# Nanobody mutants against a bacterial DUF4406 domain-containing protein

The target, a DUF4406 domain-containing protein from bacteria: MKIYIAGKITKCLNFKAKFGAAEEKLCAEGHIVMNPAVLPGRFDFDDYMHICYAMIDVCDAVYFLDNWQDSRGAKLEMEYSIASGKMVLFEAMQAENLGNMMI

The starting nanobody, numbered sequentially along its chain: QVQLQESGGGLVQAGGSLRLSCAASGSSVSIYILTWYRQAPGKQREWVATMSIFGFTFYASSVEGRFTLSRDNAKNTVYLQMNSLKPEDTAVYYCNLDSYEDDYWGQGTQVTVSS

Backbone model:
Amino acid sequence: MKIYIAGKITKCLNFKAKFGAAEEKLCAEGHIVMNPAVLPGRFDFDDYMHICYAMIDVCDAVYFLDNWQDSRGAKLEMEYSIASGKMVLFEAMQAENLGNMMI
Amino acid sequence: QVQLQESGGGLVQAGGSLRLSCAASGSSVSIYILTWYRQAPGKQREWVATMSIFGFTFYASSVEGRFTLSRDNAKNTVYLQMNSLKPEDTAVYYCNLDSYEDDYWGQGTQVTVSS
């Protein structure tokens, strides 16, 4: 699948490492990964949302890192993904349950 | 302009229950992402629960099965039902409403769970 990674970037010191680890895992599983953490900094919030919504549009699924709830941008991407009929996946689900992620 | 009023906090013994309320004025709660956060003294703010605009609910693992997030559109109010409370749940609880255009916060309500 083509998978977009969503998670906390702003005020997250290790965000590149977290997104990179998720990308490595998903690529090893045979997926094509869209990693927004490679975008240059210092653009406006609206610029990133516009770009990231376009990235989501070309993907089949969105993979949410377990810190996504602390990010306004990632919460908005959750709403956009649901409204756009994208498959929603969660990093935290390997321990909890798979069914919760698809509701 | 949207204003949020949290209530329902207080002192409760471990194993007890509380229901927090977040009443909104100036706009409908139904058009926002609804989130509860909490902050204990000397700690970073912690995510508790989120409801999507479509009504899907998500919970932190520390509260899942004990806390229930709900919305009453007729009363324009968000609720957090907190059951089986533990001393670790002691914090100031904040209601948050997000949309693409707006980000609103309440002033917080104190929850204290004694052992």

All structures here, and every verdict on whether binding rose, fell or held, came from computation rather than measurement.

1. Mutating the nanobody's Ile33 to Phe (CDR1) and Ser99 to Leu (CDR3) gave a mutant predicted to bind far more weakly than the starting design. Ile33 had rested against the target's Lys75, Leu76 and Glu79, while the Ser99 backbone hydrogen-bonded to its Arg72. No reliable binding arrangement emerged. Either larger side chain may have crowded the interface.

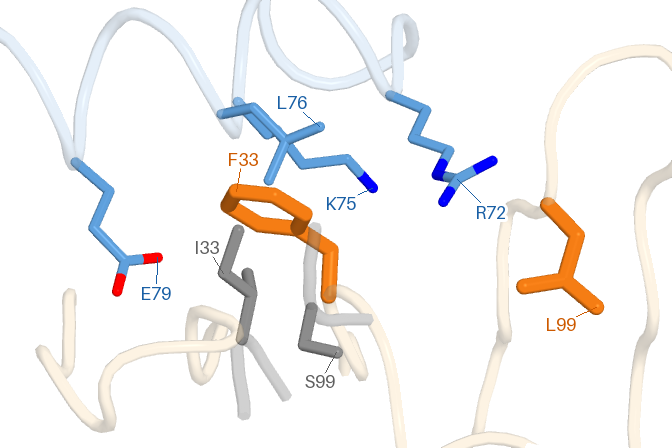
Ile33 to Phe and Ser99 to Leu, with old side chains gray, new ones orange, and target Arg72, Lys75, Leu76 and Glu79 blue. In every panel, a dashed line is a polar contact in that particular model; a bond that most other predictions lack is treated as absent in the text.

2. With Tyr100 to Leu and Asp103 to Glu, both in CDR3, predicted binding became tighter. Leu100 kept the tyrosine's packing against target Met49 and its backbone hydrogen bond to Arg72, but lost contact with Tyr53. Glu103 lay against Arg72, as the aspartate had. These contacts did not explain the gain. Both mutations were carried forward.

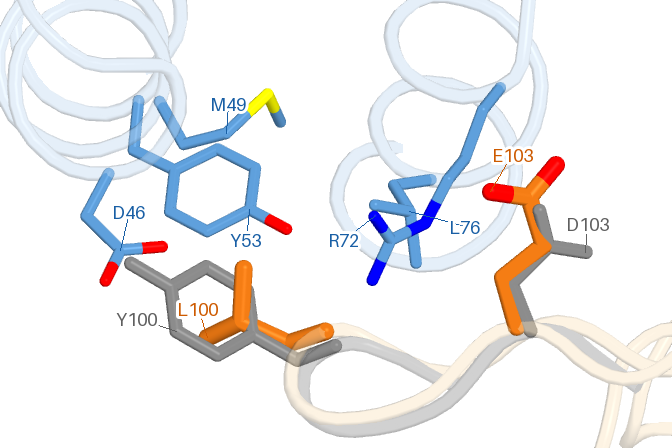
Tyr100 to Leu and Asp103 to Glu, with target Met49, Tyr53 and Arg72.

3. The mutant combining Ile33 to Val with Ile53 to Asn (CDR2) was predicted to bind much more weakly than the best design so far. Ile53 had met target Glu79 through both packing and a backbone hydrogen bond. The mutant could not be placed with confidence; trimming one isoleucine and making the other polar may have removed too much nonpolar surface.

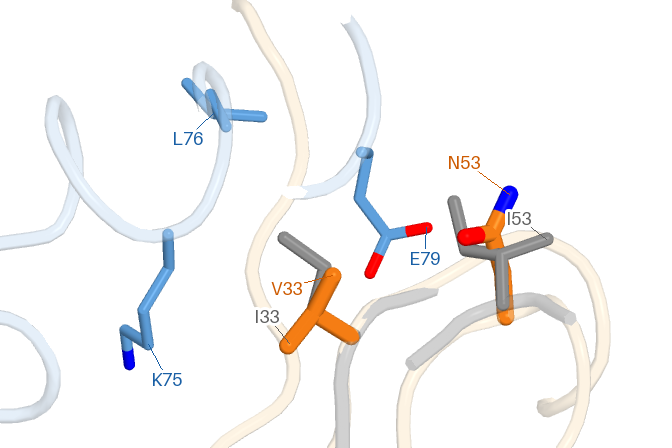
Ile33 to Val and Ile53 to Asn, overlaid on the earlier pose, with target Lys75, Leu76 and Glu79.

4. Phe56 to Ile (CDR2), together with Ser99 to Trp, weakened predicted binding sharply. Phe56 had covered the target's nonpolar Ile82, Met102 and Ile103. Again no dependable pose was found. This second bulky replacement for Ser99 suggested limited room near target Arg72, although neither had been tested alone.

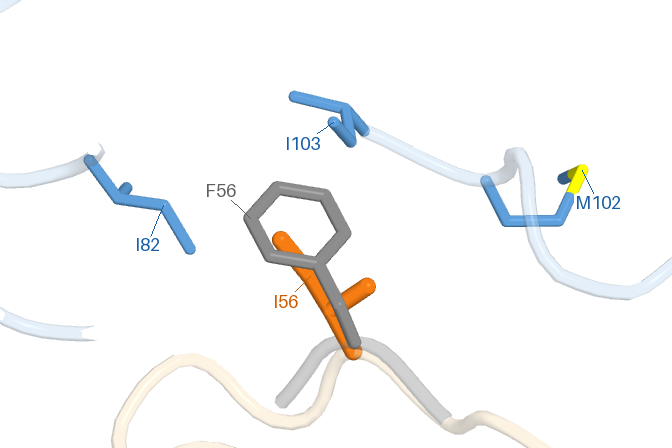
Phe56 to Ile, overlaid on the earlier pose, with target Ile82, Met102 and Ile103.

5. Glu101 to Thr, in CDR3, left predicted binding about the same. Both side chains only grazed target Arg72, so the negative charge apparently contributed little despite the arginine nearby. The mutation was not kept.

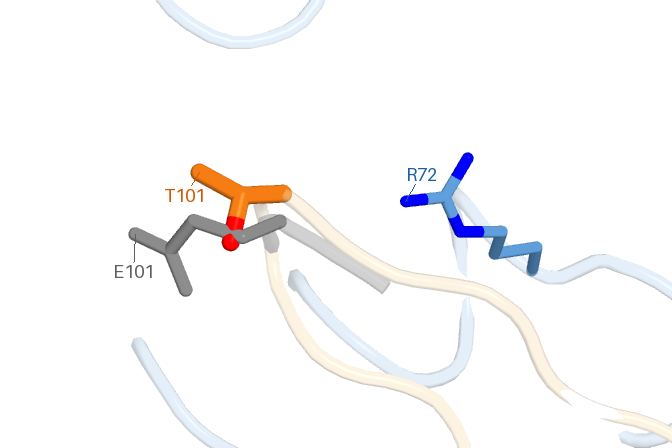
Glu101 to Thr, with target Arg72.

6. The Ser52 to Phe mutant, altered in CDR2, was predicted to bind more tightly. The serine had scarcely reached target Glu79, whereas the ring packed against Trp68, Lys75, Met78 and Glu79. It probably filled an empty space lined by nonpolar groups, including the hydrocarbon stems of the charged residues. Nearby, the nanobody's Phe58 exchanged target Phe90 for Met101. This mutant became the best design so far.

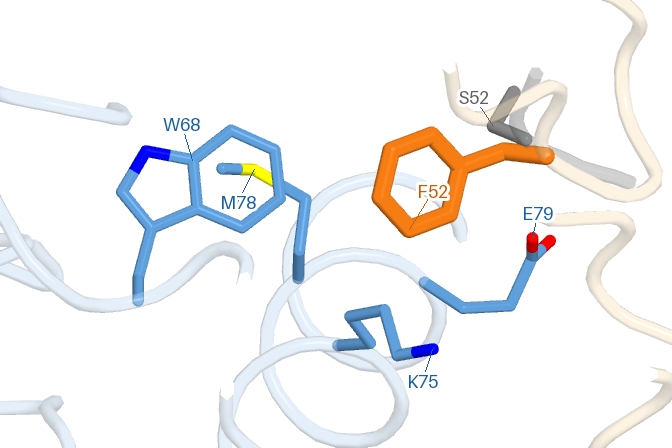
Ser52 to Phe, with target Trp68, Lys75, Met78 and Glu79.

7. Ile53 to Leu and Tyr59 to Asp, both in CDR2, made little difference to predicted binding. Leucine preserved the packing and backbone hydrogen bond to target Glu79, as might be expected of a similar side chain. Tyr59 had only brushed the target's Glu96 and Asn100, and Asp59 made no lasting contact. Neither mutation was retained.

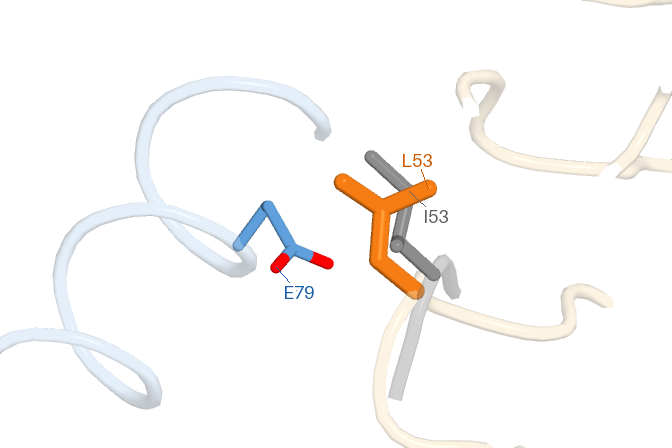
Ile53 to Leu, with target Glu79.

8. Ile33 to Val, now alone, was predicted to bind about as tightly as the best design so far, which stayed unchanged. Valine still touched target Glu79 but no longer reached Lys75 or Leu76. This tolerance pointed to Asn53 as the likelier problem in mutant 3, though Phe52, added since, may have cushioned the loss.

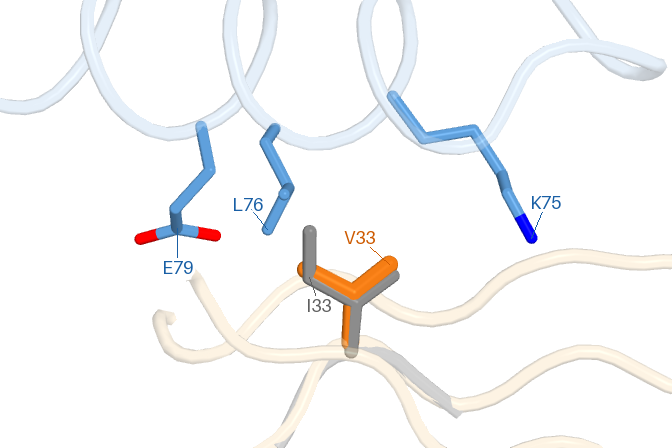
Ile33 to Val, with target Lys75, Leu76 and Glu79.

9. Changing Phe54 to Val and Phe56 to Val in CDR2 tightened predicted binding. Val54 barely reached the target's Glu79 and Ile82, where the ring had packed, while Val56 stayed against Ile82. The nanobody's Phe52 gained contact with Ile82, and its Phe58 regained Phe90. Smaller neighbours may have let these rings settle better. The pair was carried forward.

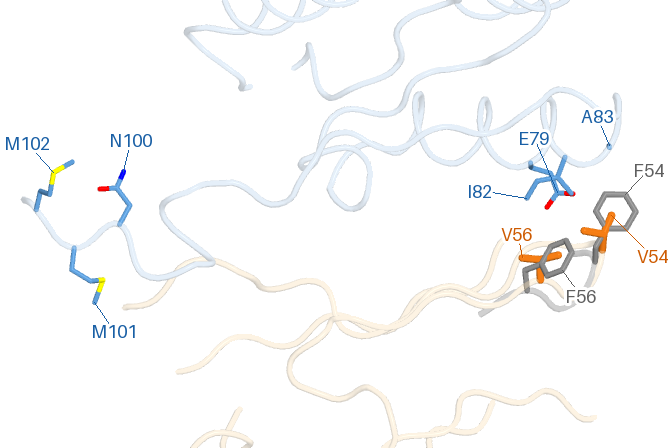
Phe54 to Val and Phe56 to Val, with target Glu79, Ile82 and Ala83.

10. Predicted binding was essentially unchanged by Asp102 to Gly in CDR3, and the mutation was not adopted. Position 102 remained at the fringe of target Arg72. The nanobody's Asp98 lost its salt bridge to that arginine but kept the one to Lys75, suggesting that the Arg72 bridge was dispensable here.

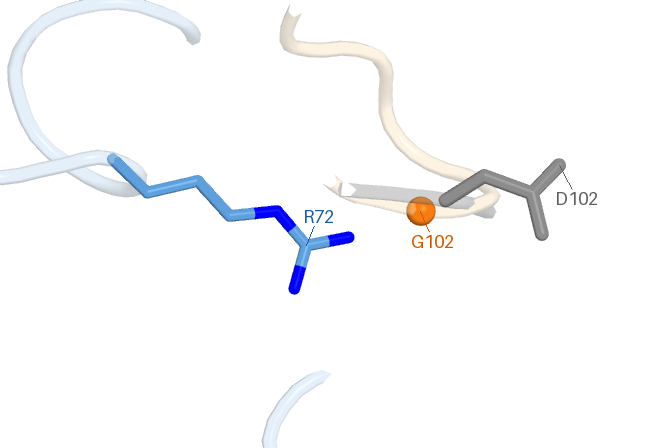
Asp102 to Gly, with target Arg72.

11. A mutant carrying Phe58 to Glu (CDR2) and Ser99 to Asp was predicted to bind far more weakly. Phe58 had packed against target Trp68 and Phe90; glutamate kept only Trp68. Asp99 retained the backbone hydrogen bond to Arg72. Placing a charge on an aromatic patch was a plausible cause, but Asp99 could also have contributed.

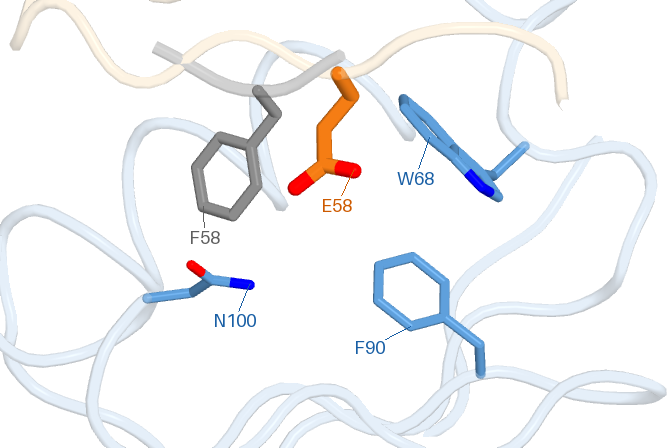
Phe58 to Glu, with target Trp68 and Phe90.

12. Phe52 to Ser, paired with Asp102 to Gly, gave weaker predicted binding. The ring's packing across target Trp68, Lys75, Met78, Glu79 and Ile82 dwindled to glancing contact with Glu79 and Ile82, and the nanobody's Val56 also left Ile82. Because Gly102 alone had been neutral, losing the ring was the likely cause.

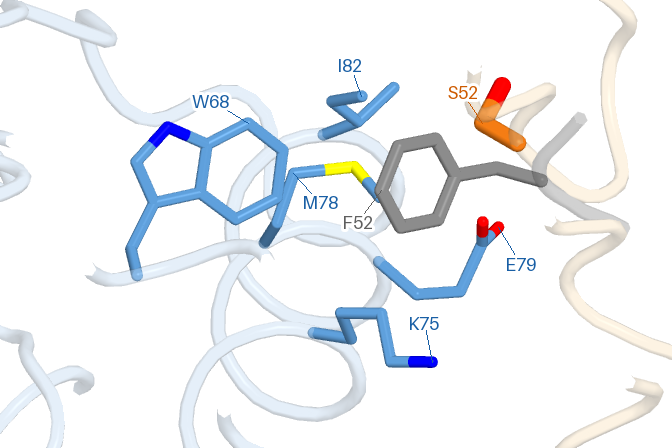
Phe52 to Ser, with target Trp68, Lys75, Met78, Glu79 and Ile82.

13. With Phe52 to Pro and Asn96 to Gln (CDR3), the nanobody was predicted to bind much more weakly. Pro52 packed only against target Ile82, which Val56 again lost. Gln96 preserved the asparagine's hydrogen bond to Lys75. The contacts implicated position 52, where proline could not span the same surface and may have strained the loop, but the mutations were not separated.

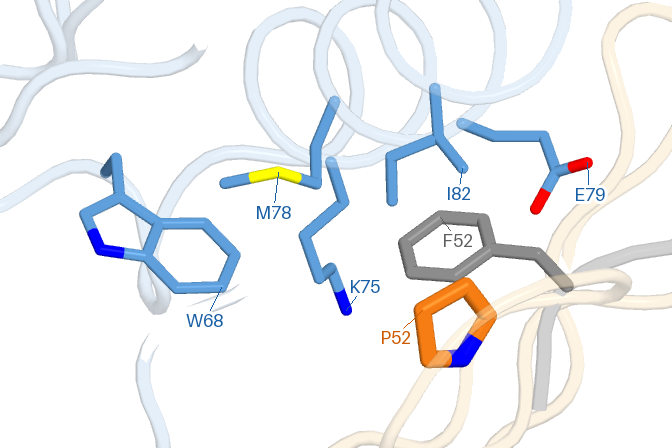
Phe52 to Pro, with target Trp68, Lys75, Met78, Glu79 and Ile82.

14. Combining Phe52 to Ser with Glu103 to Asp caused a large drop in predicted binding. Ser52 packed against target Met78 alone, Val56 lost Ile82, and Asp103 stayed against Arg72. The drop exceeded that of mutant 12, hinting that the longer acid suited position 103 better, though its contacts did not show why.

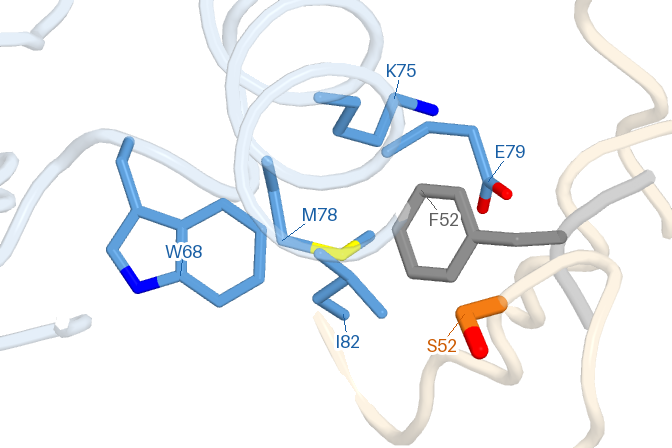
Phe52 to Ser, with target Trp68, Lys75, Met78, Glu79 and Ile82.

15. The single CDR3 mutant Asp98 to Tyr was predicted to bind far more weakly. The aspartate had formed salt bridges with target Arg72 and Lys75, and without it no convincing complex was found. Tyrosine removed the complementary charge and added bulk, either of which could have disrupted this positive site.

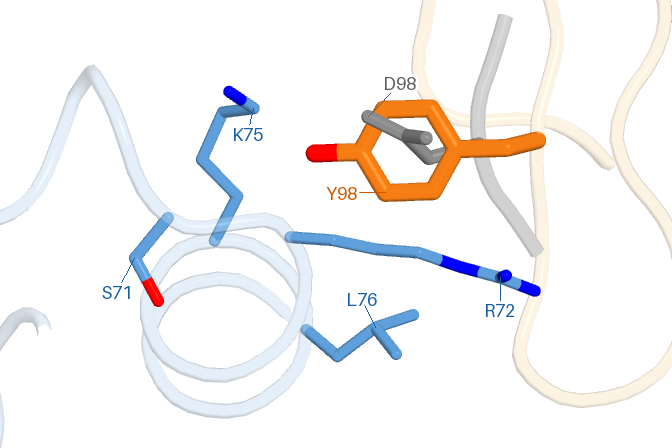
Asp98 to Tyr, with target Arg72, Lys75 and their neighbours Ser71 and Leu76.

16. Val54 to Gly with Phe58 to Met left predicted binding comparable to that of the best design so far. Position 54 remained peripheral. Met58 kept the contacts with target Trp68 and Phe90 and added Met78, while the nanobody's Phe52 lost Lys75. A flexible nonpolar side chain could apparently replace the ring at 58. Neither mutation was kept.

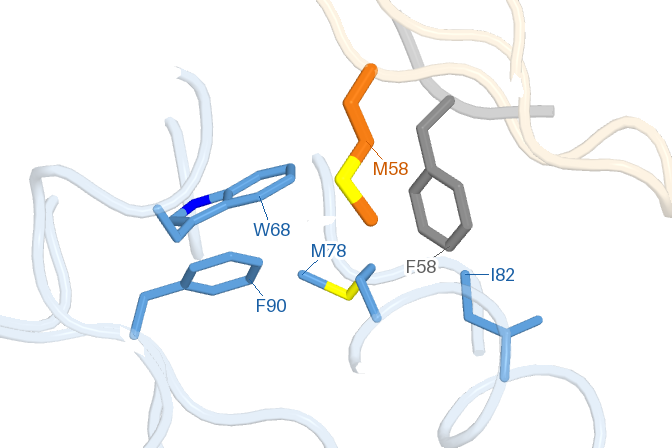
Phe58 to Met, with target Trp68, Met78 and Phe90.

The best design overall was mutant 9, carrying Ser52 to Phe, Phe54 to Val, Phe56 to Val, Tyr100 to Leu and Asp103 to Glu. Its modelled interface was confident, and it was predicted to bind far more tightly than the starting nanobody.

Its sequence: QVQLQESGGGLVQAGGSLRLSCAASGSSVSIYILTWYRQAPGKQREWVATMFIVGVTFYASSVEGRFTLSRDNAKNTVYLQMNSLKPEDTAVYYCNLDSLEDEYWGQGTQVTVSS

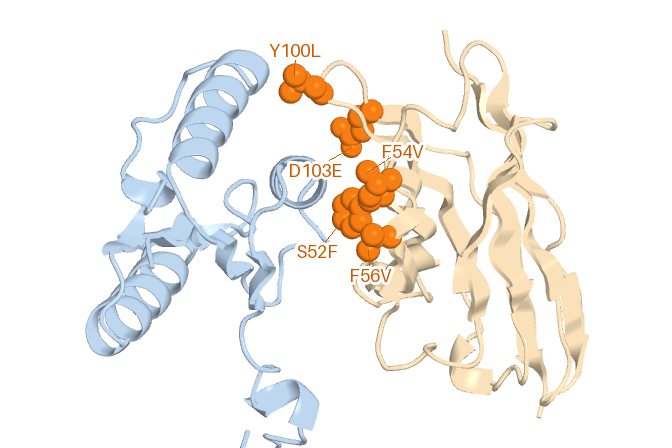
The final complex, with the target pale blue, the nanobody pale orange and the mutated side chains as orange spheres.

The predictions favored a binder that met the target's helical Arg72 and Lys75 with polar groups. Asp98 supplied a compact negative charge; Thr35, Tyr37 and Asn96 hydrogen-bonded to Lys75; and the backbones of residues 99 and 100 bonded to Arg72, with Glu103 alongside. At the edges, Leu100 covered target Met49, and the framework's Tyr37 and Trp47 met target Gln69.

For the target surface formed by Trp68, Met78, Glu79, Ile82 and Phe90, the predictions favored nonpolar packing: a phenylalanine ring at binder position 52, Phe or Met at 58, aliphatic residues at 33 and 53, and smaller side chains at 54 and 56. Positions 59, 101 and 102 tolerated the changes tried. The clearest things to avoid were shrinking Phe52 and replacing Asp98 with a bulky neutral residue. Phe at 33, Asn at 53, Glu at 58 and every replacement for Ser99 were also suspect, though each was tested only alongside another mutation.